Designing a nanobody against an archaeal DUF91 domain-containing protein

How does a binder grip a surface that mixes charge with grease? On this archaeal DUF91 domain-containing protein, the site combines an acidic helical face with strands bearing hydrophobic side chains and an arginine. Covering nonpolar groups is generally favorable, but burying a charge without a partner is costly.

Target sequence: MSIISDVLANRLTLLQSINSTLSFEGDTMDTPIGTRALIRVLDNGELIALEFIEPEGMWSESDVLEEYAETVEEGINTTIIVSENEKDKIREEFGQDSIIKIISYDEIGSSLQYIS

Starting nanobody: QVQLQESGGGLVQAGGSLRLSCAASGHTYRIKSMGWFRQAPGKEREFVGAIRWITGKTSYADSVKDRFTISRDNAKNTVYLEMNNLKPEDTAVYYCAAETPAKYKDFLEEYYGYWGQGTQVTVSS

Backbone model:
Amino acid sequence: MSIISDVLANRLTLLQSINSTLSFEGDTMDTPIGTRALIRVLDNGELIALEFIEPEGMWSESDVLEEYAETVEEGINTTIIVSENEKDKIREEFGQDSIIKIISYDEIGSSLQYIS
Amino acid sequence: QVQLQESGGGLVQAGGSLRLSCAASGHTYRIKSMGWFRQAPGKEREFVGAIRWITGKTSYADSVKDRFTISRDNAKNTVYLEMNNLKPEDTAVYYCAAETPAKYKDFLEEYYGYWGQGTQVTVSS
């Protein structure tokens, strides 16, 4: 099975295990260059965060970059989860002052910015 | 290019419920929102409701607010229109539509570039 599916499942399990007041909805989307995954984080029905799990190369697609910009513009906490190989490139593109959190597949156990 | 197929239309008594489905195929990863529109005989096509794909936020026409609910199925690239407490004036051909260009604040018909064939909903008194 794809690494994206494994990352999604593991991230969902972690988030659900450490927070009982938020709801977490996983979603997948097949594309020509791989499966994307998404976690919607809901507080009493209101979307407060999005976590995008991206196959290699997906983050640089124009439609995908636009999605990230839209979620930030709407005030939604945004995390992008990519392969370790891509972390430096995407951080350079967004800049060190970006409010978008960038983590790798291996770091999904440590980034909990919207959970106390 | 996105292909849309509606299903679930039919005849229902006033006060009844019906669920429409819209299955999307093709370049579905490009969809920004999915909308439902309807057209009664002799009338202009009107907005019913829409859902933003990534955020899941919904918007509804005032005439159907609190009676209709839009939801999506994560695994099937499918959007649903759940219609409750149906009235004869809800009788129409219902169209599913997809927006791929990013003009996100309004659900105007002109922003929807892909359309299904329509499914008939008839509400008898």

Nothing here was measured, and every structure and outcome is computed. Residues are numbered sequentially along each chain, without an antibody numbering scheme. The binder starts with CDR1 near target T31, P32 and D63, CDR2 against the strands and helical face, and CDR3 beside target E70. Each step edits the parent, the best binder so far.

1. Should we expect A102V to change binding? Prediction: no, it stays about the same. In CDR3, alanine grazes target E66 and E70, and valine only grazes E66. The added bulk finds little to rest on, and the parent stays.

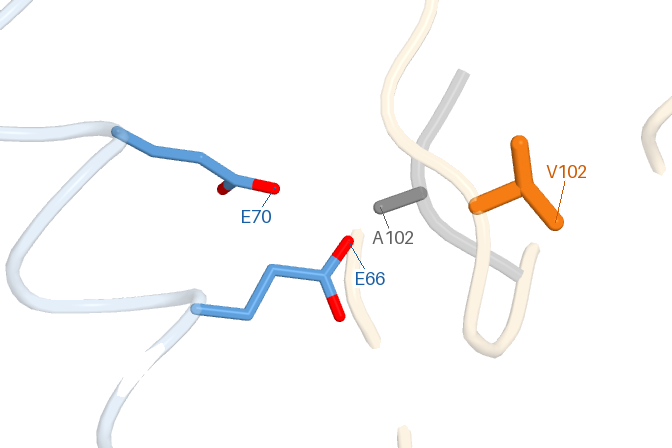
A102V beside target E66 and E70, with the old side chain gray, the new one orange and target residues blue. Here and below, any dashes link polar atoms that lie close in one sampled model; the text goes by what most predictions agree on, which may be fewer bonds.

2. How does I54Y look for binding? Prediction: poor, binding weakens. This CDR2 isoleucine nestles against target M29, F52 and E67, while its backbone hydrogen-bonds to target R40. The variant has no reliable pose and is dropped. Tyrosine may be the wrong shape for this largely hydrophobic spot.

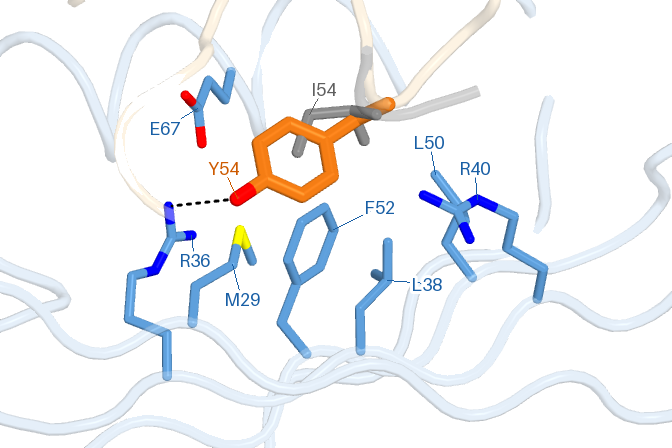
I54Y among target M29, L38, R40, F52 and E67.

3. Does T55G bind more tightly or more loosely than the parent? Prediction: more loosely. The CDR2 threonine rests on target L47, and with glycine the binder cannot be placed with confidence. Removing the side chain probably costs packing and loosens the loop, so threonine stays.

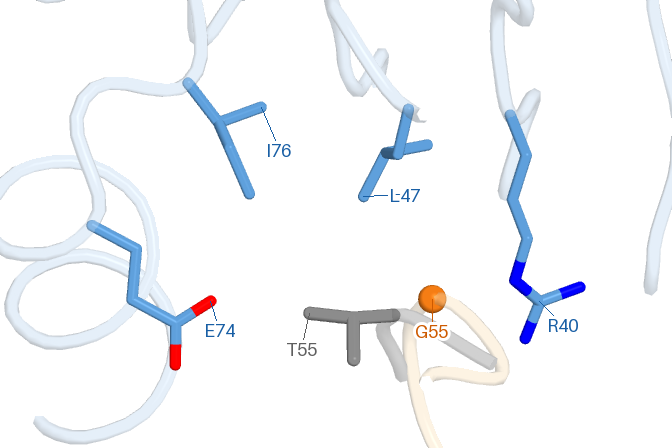
T55G, laid onto the parent's pose, near target R40, L47, E74 and I76.

4. Will R30H leave binding intact? Prediction: yes, roughly. The CDR1 arginine forms a salt bridge with target D63, which histidine merely brushes, and binder R52 also loses its bridge to target E74. These pairs seem to contribute little here. The parent is unchanged.

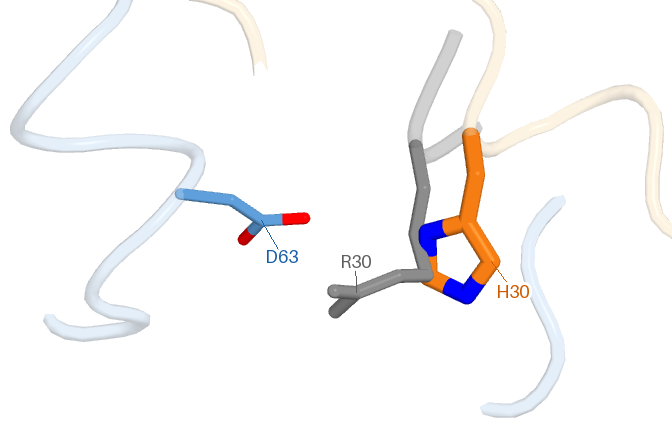
R30H beside target D63.

5. What is the outlook for G56L? Prediction: promising, binding improves. The CDR2 glycine hardly reaches target R40, whereas leucine lies against it. Arginine has a hydrocarbon stem beneath its charged tip, which plausibly suits a nonpolar neighbor. This variant becomes the parent.

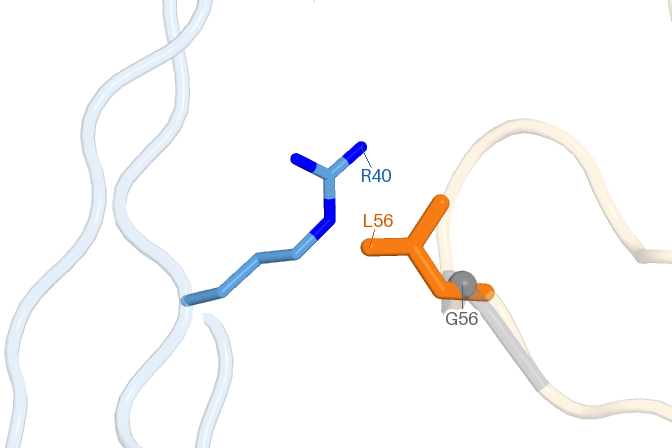
G56L beside target R40.

6. Is Y29L/R52E/L56M a tighter or looser binder? Prediction: far looser. In the parent, binder Y29 covers target T31 and P32, binder R52 pairs with target E74, and binder L56 leans on target R40. The variant yields no trustworthy pose and is discarded. Reversing a charge beside an acidic helix is a likely culprit, but the edits cannot be separated.

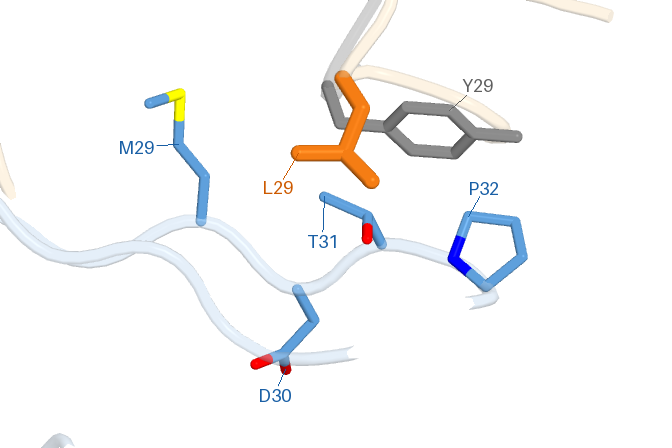
Y29L, laid onto the parent's pose, near target M29, D30, T31 and P32.

7. Should S33A/A102L alter binding? Prediction: it leaves binding much as it was. Neither position 33 in CDR1 nor 102 in CDR3 holds a steady contact with the target, before or after. Neither edit is kept.

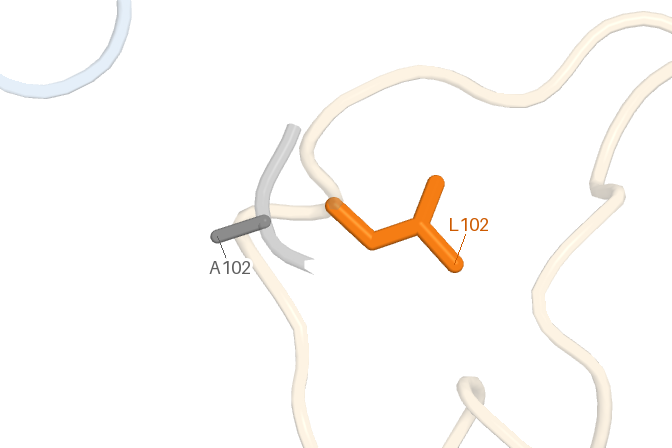
A102L, with the parent laid onto the new pose and no target residue close enough to draw.

8. How does G113D fare? Prediction: well, binding strengthens. This CDR3 position makes no lasting target contact as either residue. However, binder K103 gains salt bridges to target E61 and D63 and settles against D63. The aspartate may act indirectly, by shaping the loop. It is carried forward.

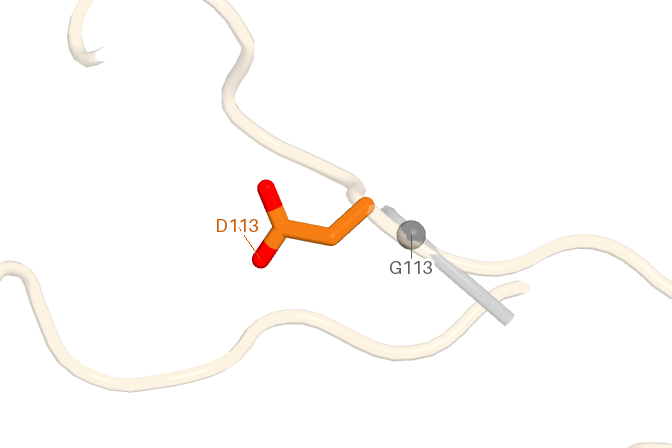
G113D, with no target residue close enough to draw.

9. Does P101S/A102L/Y112F tighten or loosen binding? Prediction: it tightens it. Within CDR3, serine gives up proline's packing on target D63 and just skims target E66, while position 112 stays clear. Leucine at 102 now spreads over target E66, E67 and E70, where alanine only grazed E66.

Elsewhere, binder Y29 gains target D30, binder R52 releases target E74, and binder K32 trades target E66 and E70 for D63 while nearing the like-charged target R36. Leucine made no steady contact in step 7, so its fit may depend on the surrounding loop. All three edits enter the parent, with the credit unresolved.

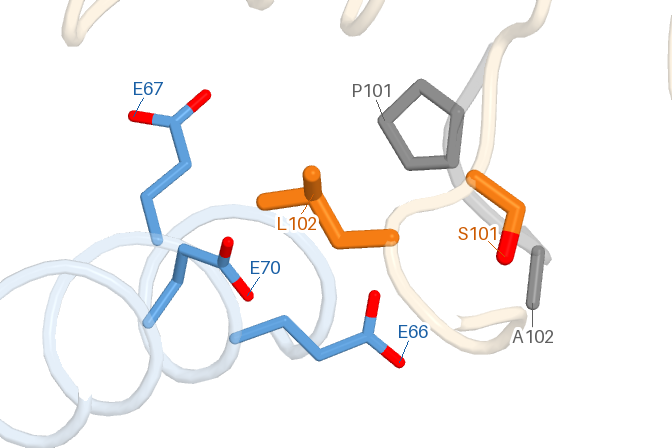
A102L and P101S near target E66, E67 and E70, with the parent laid onto the new pose.

10. Should we expect L102D to change binding? Prediction: yes, for the worse. Leucine's packing across target E66, E67 and E70 gives way to a negative charge beside E66. Repulsion and lost packing probably both count, outweighing any relief as binder K32 leaves target R36. Leucine stays.

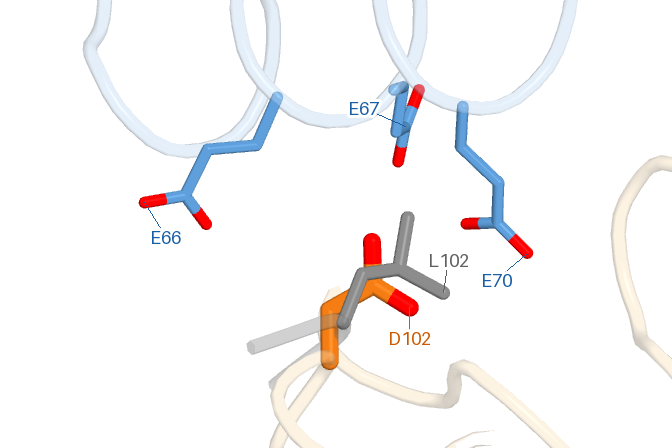
L102D beside target E66, E67 and E70.

11. How does Y29I/K32R look? Prediction: very poor, binding falls sharply. In CDR1, tyrosine lies across target D30, T31 and P32, while isoleucine meets target T31 and V64. Lysine bridges target D63 and E67, while arginine bridges E66 and E70 and hydrogen-bonds to the D63 backbone.

The pose shifts. Binder R30 gains a bridge to target D63, but binder W53 loses its backbone bond to target R40 and binder L102 leaves target E67. New charge pairs apparently cannot repay the disturbed fit. Either edit could be responsible, and both are dropped.

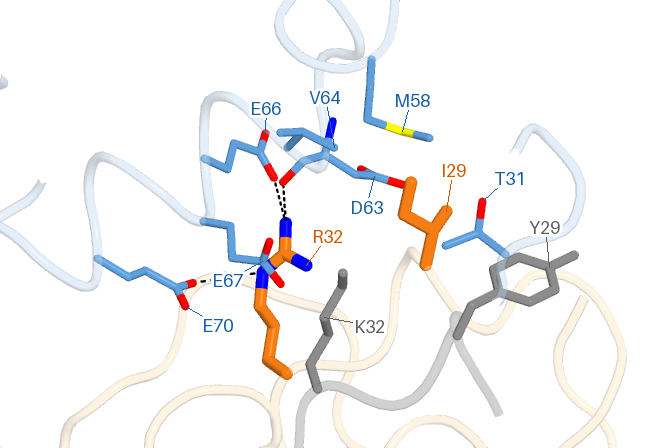
K32R and Y29I near target T31, D63, V64, E66, E67 and E70.

12. Does T55I/Y111H hold the target more or less tightly? Prediction: more tightly. Threonine at 55 contacts target L47 and I76, and isoleucine keeps these while reaching target E70 and E74. Position 111 in CDR3 has no steady contact either way, and binder K32 moves away from target R36. Fuller nonpolar packing at 55 is a plausible cause, though it is not isolated. Both edits join the parent.

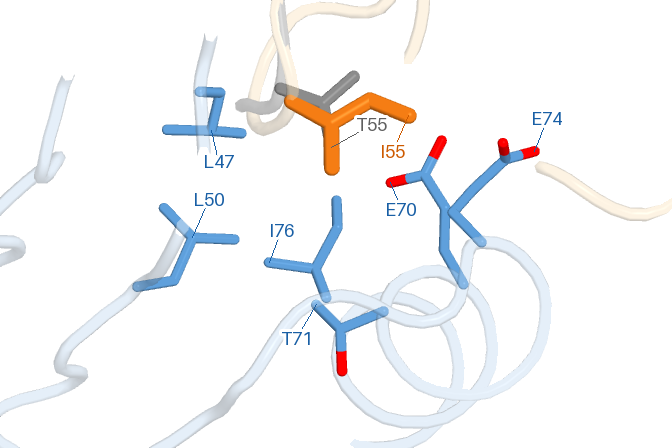
T55I among target L47, E70, E74 and I76.

13. Will I54L leave binding intact? Prediction: no, it weakens it. Leucine keeps the backbone bond to target R40 and the packing on target L38, F52 and E67, but exchanges target M29 for L50. Binder K32 also stops packing against target E67. Since these side chains are isomers, shape seems to be the issue. Isoleucine stays.

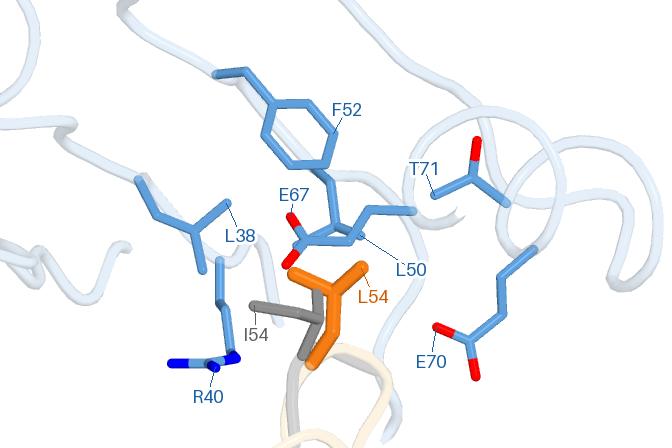
I54L among target L38, R40, L50, F52 and E67.

14. What is the outlook for K105H? Prediction: unremarkable, with binding about level. The CDR3 lysine bridges to target E73, which histidine scarcely reaches, and binder K32 loses its bridge to target D63. Water may compete well for these charges. The parent stands.

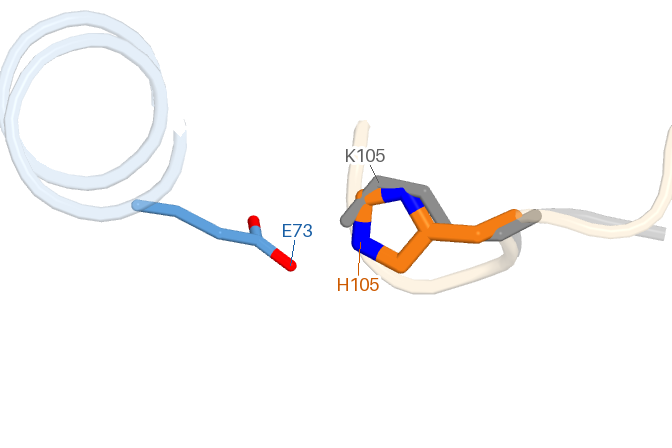
K105H beside target E73.

15. Is L56W/K57N tighter or looser than the parent? Prediction: looser. Tryptophan still lies on target R40 and adds target L42, but asparagine only brushes target E74, where the CDR2 lysine made a salt bridge. The lost pair may outweigh the added packing, or the ring may fit poorly. Neither edit is kept.

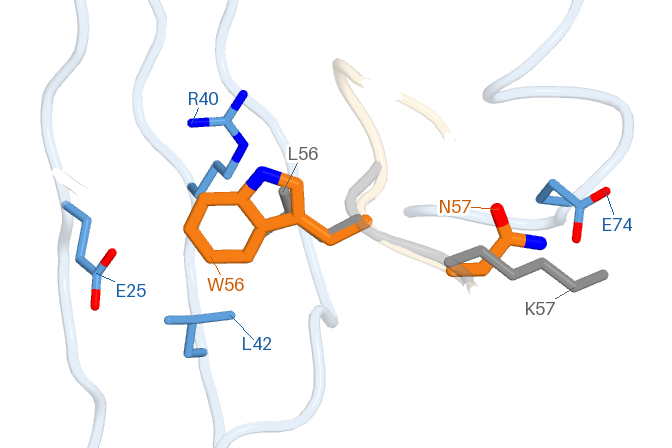
L56W and K57N near target E25, R40, L42 and E74.

16. Should I55T/K57I change binding? Prediction: yes, it deteriorates. Threonine at 55 keeps target E70 and I76 but loses L47 and E74. Isoleucine at 57 rests against target E74 without balancing its charge. Both variants lacking binder K57 fare worse, suggesting that its bridge matters, although each carries another edit. The parent stays.

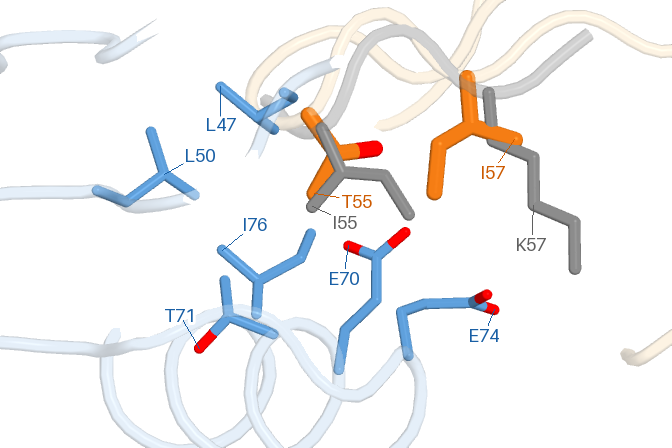
I55T and K57I near target L47, E70, E74 and I76.

17. How does L56R look for binding? Prediction: much the same as the parent. Like leucine, arginine lies along target R40. It adds a salt bridge to target E25 but brings positive charge close to R40, and the effects may cancel. Leucine is retained.

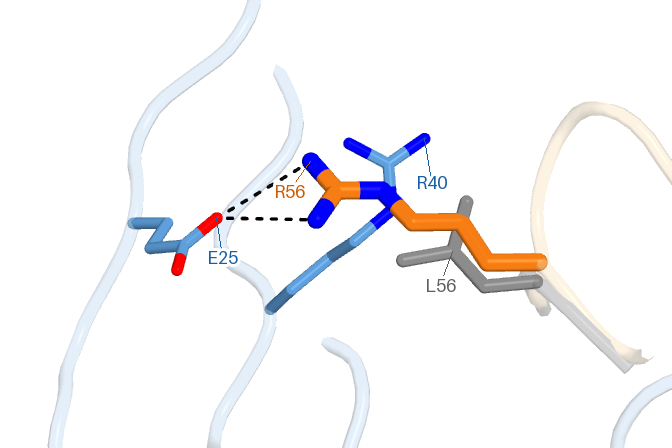
L56R beside target E25 and R40.

18. Does R52Y/I54W/K105N bind more tightly or more loosely? Prediction: much more loosely. Binder positions 52 and 105 lose their bridges to target E70 and E73, respectively, and only graze the helical face. Tryptophan at 54 keeps target R40, F52 and E67, reaches E70 and hydrogen-bonds to T71, but abandons M29 and L38.

Nearby, binder Y29 swaps target D30 for M29, binder I55 leaves target E70, and binder N74 leaves target D27. An oversized residue at 54 would agree with step 2, but the lost charges may share the blame. The variant is dropped.

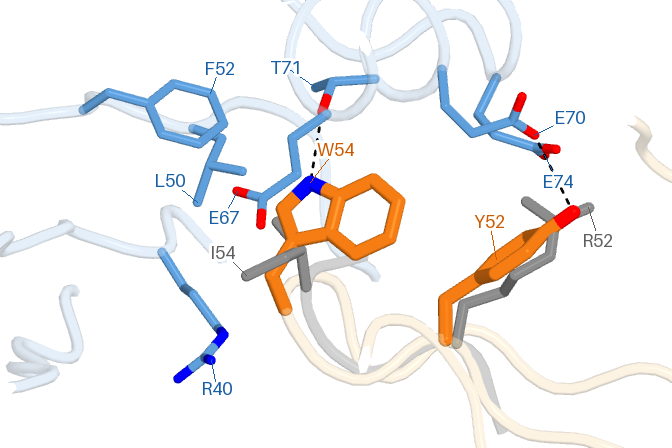
I54W and R52Y near target R40, F52, E67, E70, T71 and E74.

The best design is the one from step 12, carrying T55I/G56L/P101S/A102L/Y111H/Y112F/G113D. It is predicted to bind far better than the start, with a confidently modelled interface.

Final nanobody: QVQLQESGGGLVQAGGSLRLSCAASGHTYRIKSMGWFRQAPGKEREFVGAIRWIILKTSYADSVKDRFTISRDNAKNTVYLEMNNLKPEDTAVYYCAAETSLKYKDFLEEHFDYWGQGTQVTVSS

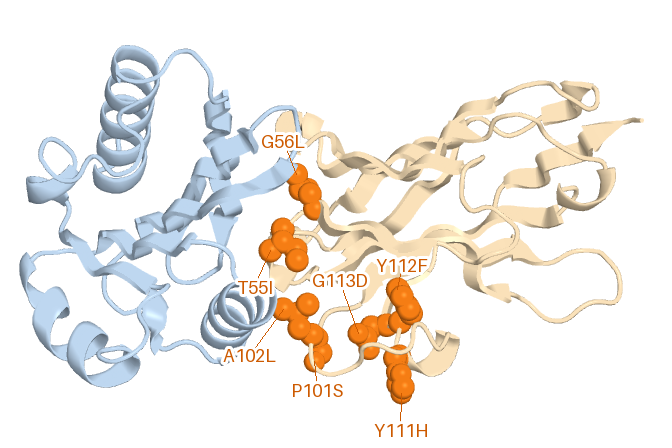
The final complex, with the target pale blue, the binder pale orange and side chains that differ from the start shown as orange spheres.

For this target, the predictions favor a closely fitted nonpolar CDR2. Binder I54 sits against target M29, L38, F52 and E67, and binder I55 covers target L47, I76 and the neighboring glutamates. The backbones of binder W53 and I54 bond to target R40, which binder position 56 covers about equally well with leucine or arginine. On the flanks, the favored design has binder Y29 over target D30 to P32, and binder L102 on the acidic helical face.

Positive side chains complete the modelled interface: binder K32 with target D63 and E67, binder R52 with target E70, and binder K57 with target E74. These were changed only alongside other edits, always for the worse, whereas binder R30 and K105 each tolerate histidine. The predictions argue against glycine at binder position 55, aromatic residues or even leucine at 54, and negative charge facing the target's glutamates.